Biochemist: The target is the lactose/cellobiose-specific IIB subunit of a bacterial PTS system.

Its sequence: MIKILLACNAGMSTSLLVNKMKKVAAEHKLEADIKAVPEIQAPSHFNDINILLLGPQIKFLENKMIELADGRFPVVTINTQKYGMMDGLGVLKDAILAIKEFKKANAQ

The starting nanobody, numbered sequentially along its chain: DVQLVESGGGLVQAGGSLRLSCAASGFHESDYDVYWGRQAPGKGREWVSNIDLATGDTYYASSVKGRFTISRDNAKNTLYLQMNNLKPEDTALYYCVKKSKTPGGWKRRVWGQGTQVTVSS

This is the structural model for those sequences.
Amino acid sequence: MIKILLACNAGMSTSLLVNKMKKVAAEHKLEADIKAVPEIQAPSHFNDINILLLGPQIKFLENKMIELADGRFPVVTINTQKYGMMDGLGVLKDAILAIKEFKKANAQ
Amino acid sequence: DVQLVESGGGLVQAGGSLRLSCAASGFHESDYDVYWGRQAPGKGREWVSNIDLATGDTYYASSVKGRFTISRDNAKNTLYLQMNNLKPEDTALYYCVKKSKTPGGWKRRVWGQGTQVTVSS
Repeated sequence: MIKILLACNAGMSTSLLVNKMKKVAAEHKLEADIKAVPEIQAPSHFNDINILLLGPQIKFLENKMIELADGRFPVVTINTQKYGMMDGLGVLKDAILAIKEFKKANAQ
Repeated sequence: DVQLVESGGGLVQAGGSLRLSCAASGFHESDYDVYWGRQAPGKGREWVSNIDLATGDTYYASSVKGRFTISRDNAKNTLYLQMNNLKPEDTALYYCVKKSKTPGGWKRRVWGQGTQVTVSS
């Protein structure tokens, strides 16, 4: 079960992207828990996620979120073009790759 | 090997000022961000400030906004943090963080060893 959290201040656009990512995950039989929250609520989830994705409008919060994550998971700002195109497949693939690379870099 | 070198910390009375420096080799505008973080004794790490090297835009944690000023000297590849009106709550190990791009878009972080700032009441 891969737990993906999106943080953004644009709820309607984020909801559409989340739904497209869920559809892609289901089509590929990937067990994923994908949800979105306002950025202010994101830290309350940090003990229960594998990756934090930031909407491009809040890219300026990336460093703050990295420090709050405290090395538990990768923090990645969603590519602006993929976000604007609602590219659920592209965003999901980027997230999975980031999780894989993060685990490889932090292997015990 | 030292990749990031912080300096300028010390003991100062409340209301005082310090200027921190972070010297790093390889500050290239195209490939990385650098920011200041801090860690108080017994507490988690806290982001303090960063500057967007491409646009010059500056960003601050709410706890330091209006008191701290981030700047850079491109000729010296040095990041500065001017800290004014220091409070006992600002007591922490201050460090700079360099992010390096990876193929997956995740940015690997490299930390300096830090410089201690102690603010007495």

Structural biologist: Every structure and every effect on binding here comes from computation, not experiment.

Biochemist: Would the nanobody's K99V mutant, in CDR3, bind less well than the starting template?

Structural biologist: No, it is predicted to bind about as well, and the template stays. K99 forms a salt bridge with target E62 and a hydrogen bond to N63. Valine only grazes target N63 and I66, while binder K107 gains packing against E62, which may offset the loss.

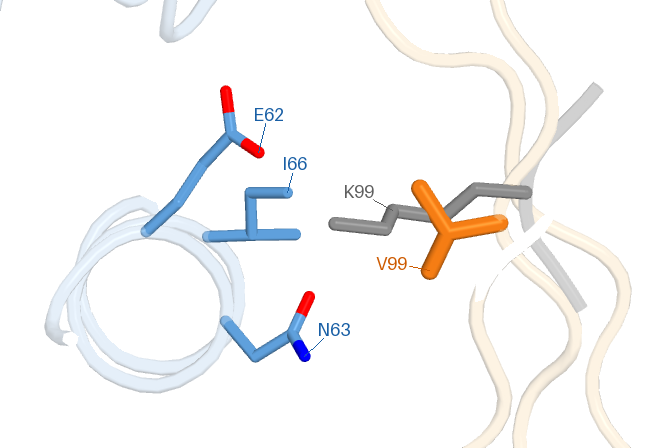
K99V with target E62, N63 and I66, showing the old side chain in gray, the new one in orange and target residues in blue. In every panel, a dashed line is a polar contact in that particular model; the text goes by what most predictions agree on, which may be fewer bonds.

Biochemist: Should V97R, at the base of CDR3, be considered a downgrade?

Structural biologist: Yes, a large predicted downgrade. V97 lightly touches target E67, and the mutant cannot be placed reliably on the target. Arginine might seem a natural partner for that glutamate, but the position probably lacks room for it.

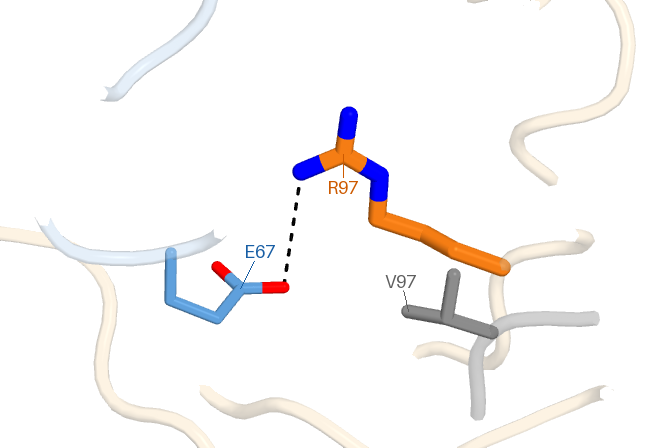
V97R beside target E67.

Biochemist: I only have budget for mutants that improve binding. Does V97Y qualify?

Structural biologist: It doesn't; predicted binding falls sharply. The valine's light contact with target E67 again gives way to an uncertain complex. Since both a charged and an aromatic replacement fail, bulk is the likeliest shared problem.

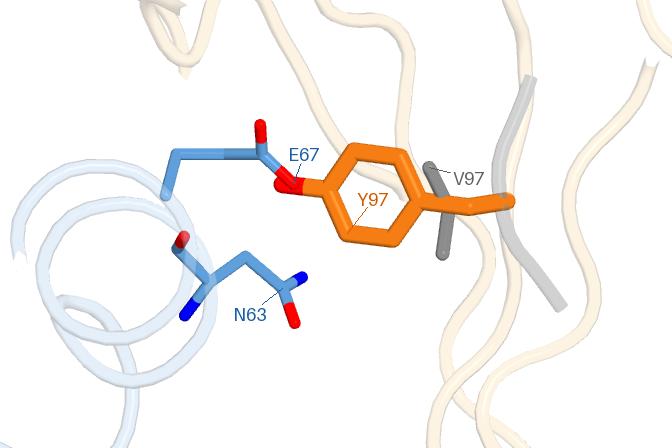
V97Y laid onto the template's pose, with target N63 and E67.

Biochemist: Frankly, is W106V in CDR3 bad news for binding?

Structural biologist: Yes, binding is expected to suffer. W106 lies against target P74 and the helical residues A98, E101, F102 and A105. The mutant has no dependable binding geometry, presumably because valine cannot cover this broad, largely nonpolar patch.

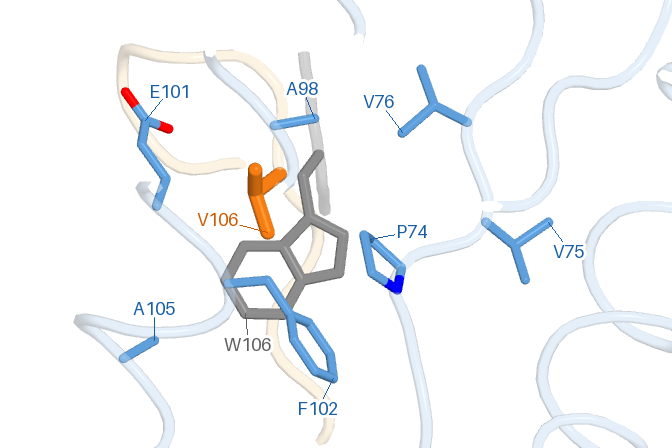
W106V with target P74, A98, E101, F102 and A105.

Biochemist: Would G104D, in the same loop, bind less well than the template?

Structural biologist: Yes, far less well in the prediction. G104 skims target D94, L97, A98 and E101, and with aspartate no clear binding mode emerges. I suspect the added side chain crowds that surface while bringing negative charge near acidic residues.

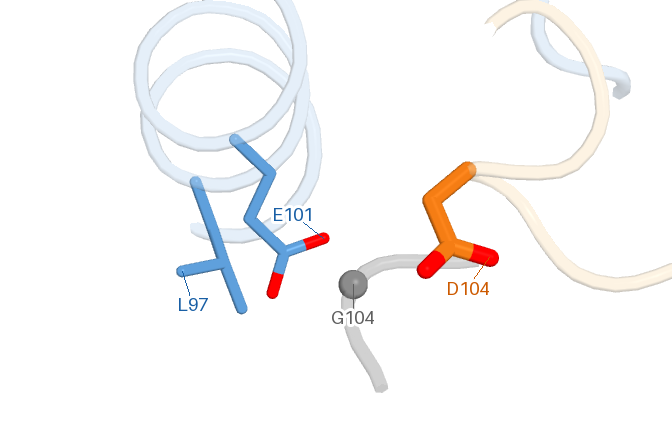
G104D laid onto the template's pose, with target L97 and E101.

Biochemist: Does Y35I, in CDR1, count as a downgrade?

Structural biologist: Yes, a severe one, as computed. Y35 rests against target N63 and E67 and hydrogen-bonds to E67, whereas the mutant's placement is unresolved. Isoleucine has neither the ring's reach nor its hydroxyl, and either loss could matter against this polar helix.

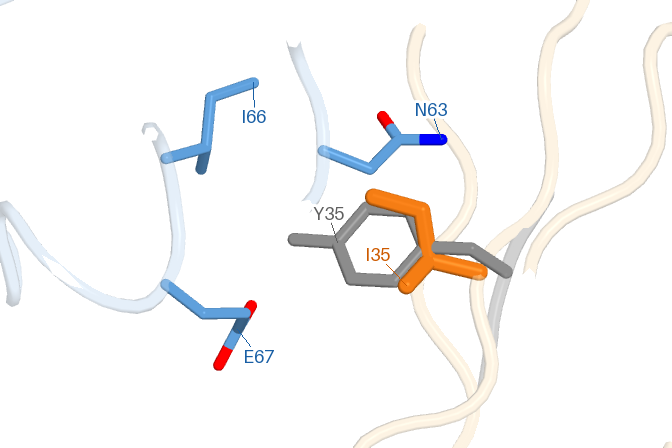
Y35I laid onto the template's pose, with target N63, I66 and E67.

Biochemist: Does K99T earn a place in my budget?

Structural biologist: It does; predicted binding rises greatly, and this becomes the template. Threonine gives up lysine's bonds to target E62 and N63 and just brushes N63. Meanwhile, binder K107 gains packing against target E62 and I66, and binder R109 against target D70. A shorter residue may let those neighbors settle in, but valine brings no such benefit, so threonine's polarity probably matters too.

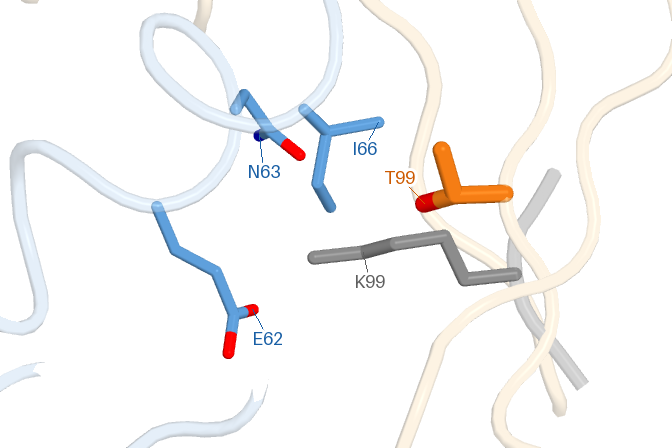
K99T with target E62, N63 and I66.

Biochemist: Give it to me straight: is N50G, in CDR2, bad news?

Structural biologist: No, the predicted news is neutral, and the template keeps N50. Glycine loses the asparagine's packing against target N63, and binder W47 loses its own there. Binder T99 gains a hydrogen bond to N63, while binder D33 approaches the similarly charged target E62. The gain and the costs may roughly cancel.

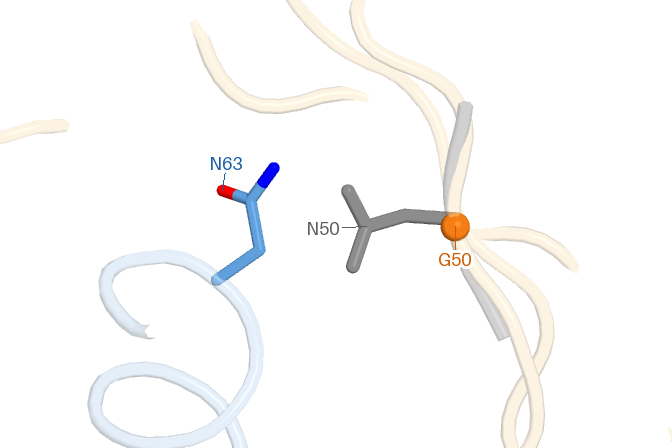
N50G beside target N63.

Biochemist: Would R109S, in CDR3, weaken binding relative to the template?

Structural biologist: Yes, modelled binding is weaker. R109 lies against target I66 and D70 and forms salt bridges with E67 and D70. Serine retains only a faint touch on I66, and a short, neutral side chain seems poorly suited to those acidic partners.

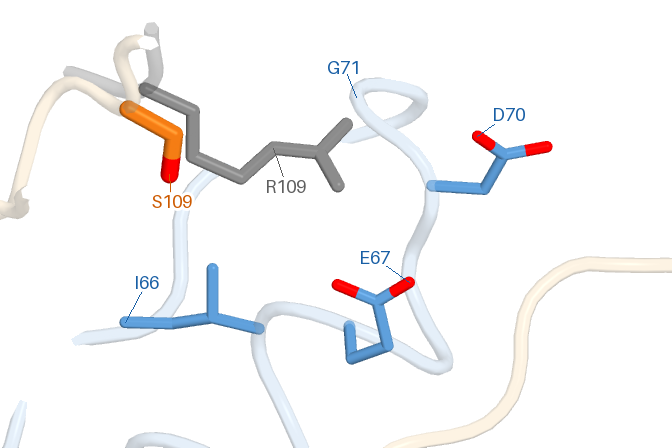
R109S with target I66, E67, D70 and G71.

Biochemist: Should I regard G105V, also in CDR3, as a step down?

Structural biologist: Yes, a predicted step down. G105 grazes target V75 and V76; valine grazes only V76. Binder G104 gains a backbone hydrogen bond with target T77, and binder W106 gains packing against V76. However, binder K107 loses its salt bridge to target E62 and its packing against E62 and I66. The loop appears to shift at a net cost.

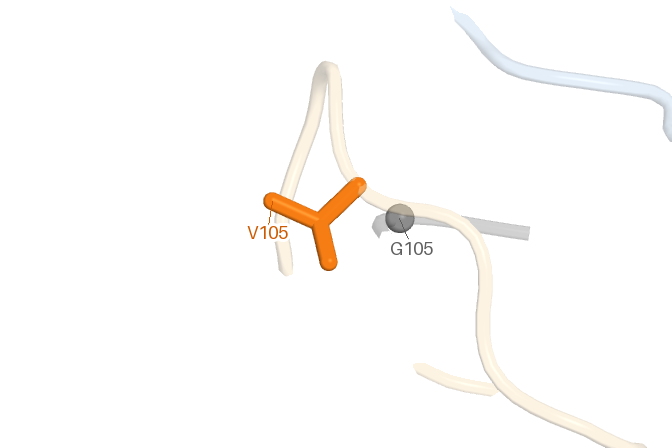
G105V, with no target residue close enough to be drawn.

Biochemist: Is G105I worth paying for?

Structural biologist: It isn't; computed binding drops steeply. Where glycine allows a light approach to target V75 and V76, isoleucine yields no trustworthy complex. It fares worse than valine, suggesting that this part of the loop needs glycine's small size or backbone freedom.

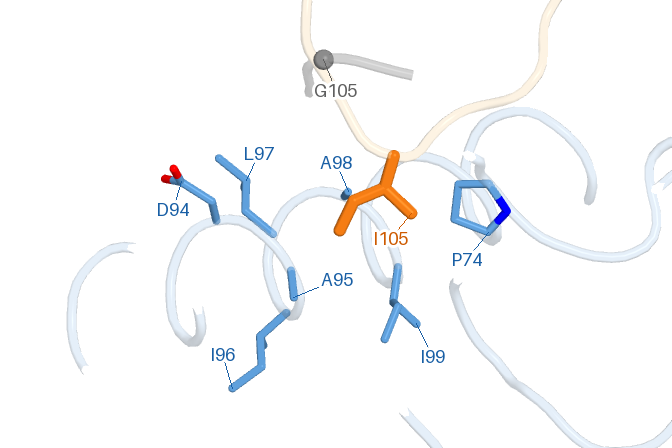
G105I laid onto the template's pose, with target P74 and D94 through I99.

Biochemist: Honestly, does K101R in CDR3 spell trouble?

Structural biologist: No, good news: predicted binding rises, and the mutation joins K99T in the template. Binder K101 has no consistent target contact, but arginine forms a salt bridge with target E62, despite nearing the positive target K59. Binder K107 also gains a hydrogen bond to target N63, while binder R109 loses packing against target D70. The new bonds plausibly outweigh the penalties.

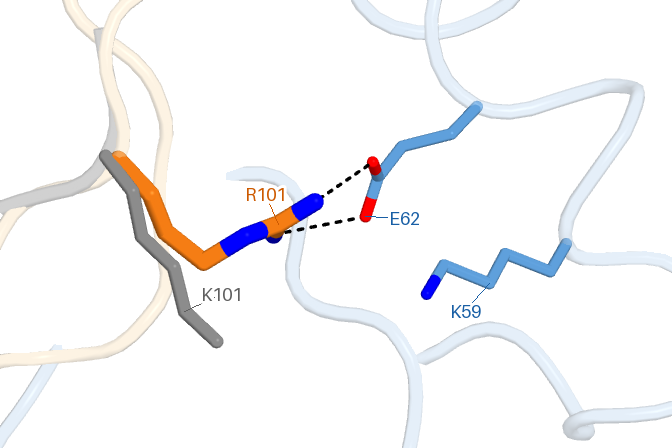
K101R with target K59 and E62.

Biochemist: Would E29I, in CDR1, bind less well than this template?

Structural biologist: No, it is predicted to bind better, so it is carried forward too. Neither residue makes a lasting target contact, and the only change elsewhere is that binder K107 loses packing against target E62. The contacts don't explain this gain.

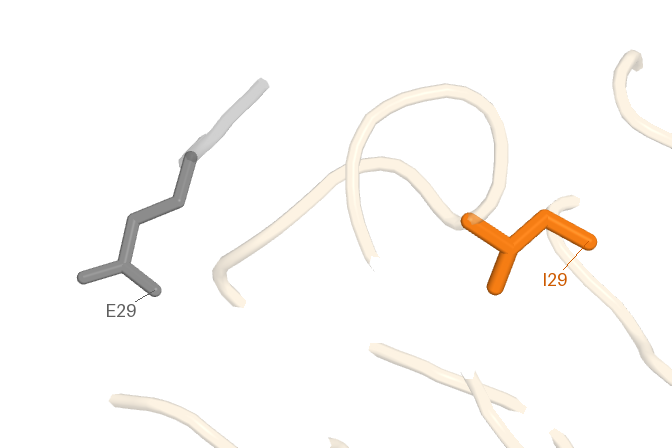
E29I with the previous binder laid onto the new pose and no target residue close enough to be drawn.

Biochemist: Would you class K107M, in CDR3, as a downgrade?

Structural biologist: Yes, a major one in the prediction. K107 forms a salt bridge with target E62, hydrogen-bonds to N63 and leans on I66. The mutant finds no convincing position on the target. Methionine offers similar length without the charged tip, so those polar bonds are probably what is missed.

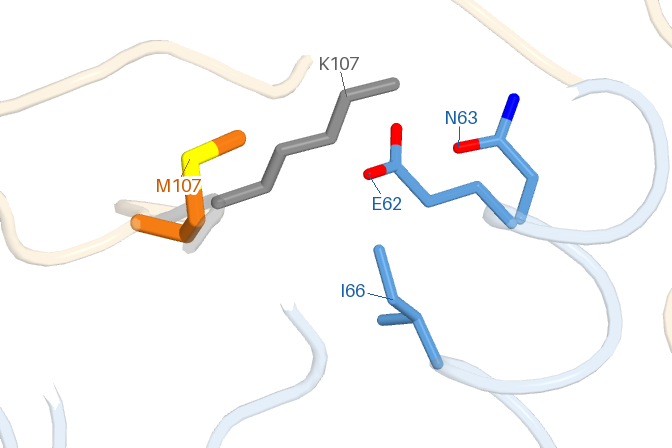
K107M laid onto the template's pose, with target E62, N63 and I66.

Biochemist: If I fund only improvements, does W106F make the cut?

Structural biologist: It doesn't; expected binding goes down. Phenylalanine still sits against target P74, E101 and F102, but loses A98, A105 and the hydrogen bond to E101. Binder T102 also loses its hydrogen bond to target E101, and binder R45 its packing against target E67. Taken with W106V, this suggests the patch favors tryptophan's larger ring system and its NH donor.

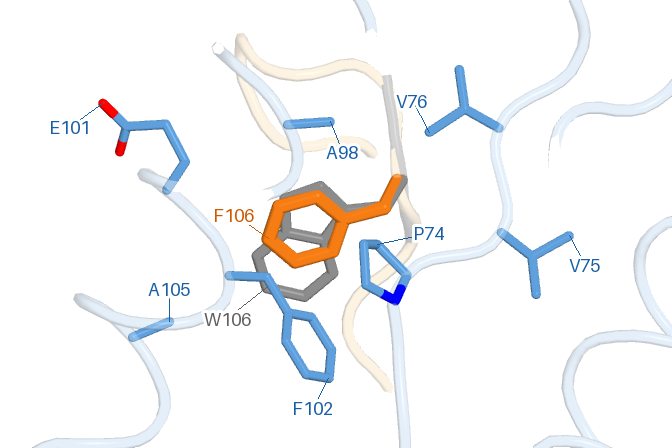
W106F with target P74, A98, E101, F102 and A105.

Biochemist: Plainly put, is R109K bad news?

Structural biologist: Yes, modelled binding suffers. Lysine keeps the packing against target I66 but loses the salt bridge with E67, and binder R45 no longer rests against E67 either. Positive charge alone seems insufficient; arginine's reach and broad guanidinium group probably matter.

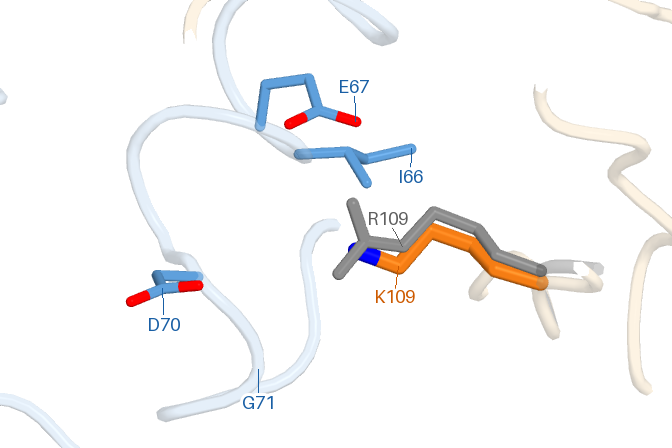
R109K with target I66, E67, D70 and G71.

Biochemist: Would Y59R, in CDR2, be a weaker binder than the template?

Structural biologist: Yes, it is predicted to be weaker. Both side chains lie against target F60, so the contacts alone don't say why. An aromatic ring may simply suit that phenylalanine better than a flexible, charged chain.

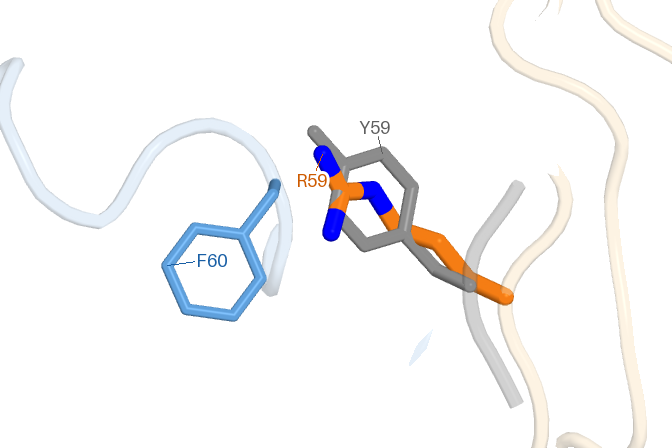
Y59R beside target F60.

Biochemist: Should T99V be considered a downgrade from the template?

Structural biologist: Yes, a large computed downgrade. Threonine brushes target N63, and valine brushes N63 and I66. Binder K107 regains packing against target E62, but binder R101 loses its E62 salt bridge along with its proximity to target K59, and binder T102 loses its hydrogen bond to target E101. Valine has nearly threonine's shape, so the hydroxyl may help organize the loop. That also fits valine being no better than the original lysine.

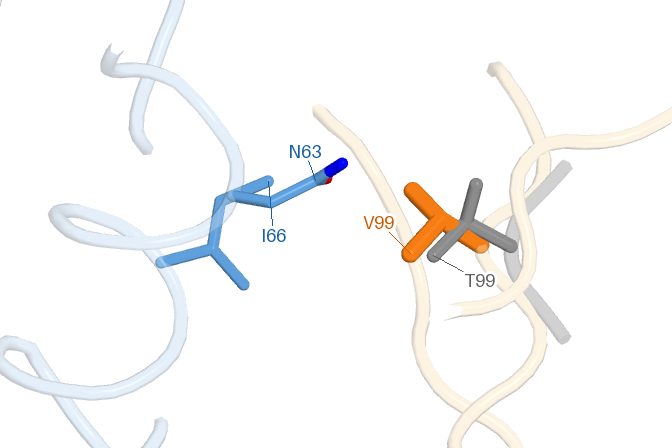
T99V with target N63 and I66.

Biochemist: Which design comes out best overall?

Structural biologist: The one combining E29I, K99T and K101R. It is predicted to bind far better than the start, with a confidently modelled interface.

Its sequence: DVQLVESGGGLVQAGGSLRLSCAASGFHISDYDVYWGRQAPGKGREWVSNIDLATGDTYYASSVKGRFTISRDNAKNTLYLQMNNLKPEDTALYYCVKTSRTPGGWKRRVWGQGTQVTVSS

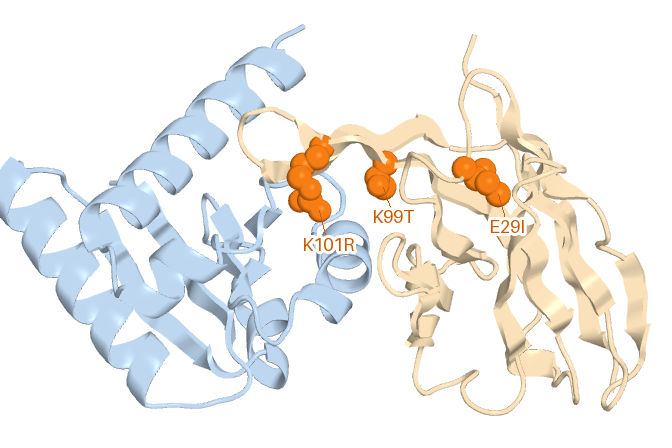
The final complex, with the target in pale blue, the binder in pale orange and the side chains of E29I, K99T and K101R as orange spheres.

Biochemist: So what does this target want from a binder?

Structural biologist: The predictions favor engaging two patches. On the target helix bearing E62, N63, I66 and E67, they favor positive and hydrogen-bonding side chains: binder R101 and K107 pair with E62, R109 pairs with E67, and Y35 and framework Y95 hydrogen-bond to E67. Binder R45, W47 and N50 add packing, and Y59 supplies an aromatic partner for target F60. On the patch formed by target P74, A98, E101, F102 and A105, they favor tryptophan at binder position 106, supported by hydrogen bonds to target E101 from binder T102 and the G104 backbone.

Around those contacts, they prefer small, polar threonine at binder position 99, compact valine at 97 and glycines at 104 and 105. Isoleucine is preferred to glutamate at 29, for unclear reasons. They argue against bulk at 97 or 105, aspartate at 104, a smaller residue at 106, loss of the charge at 107, and giving up the tyrosines at 35 and 59. Even conservative swaps such as R109K and T99V lower predicted binding.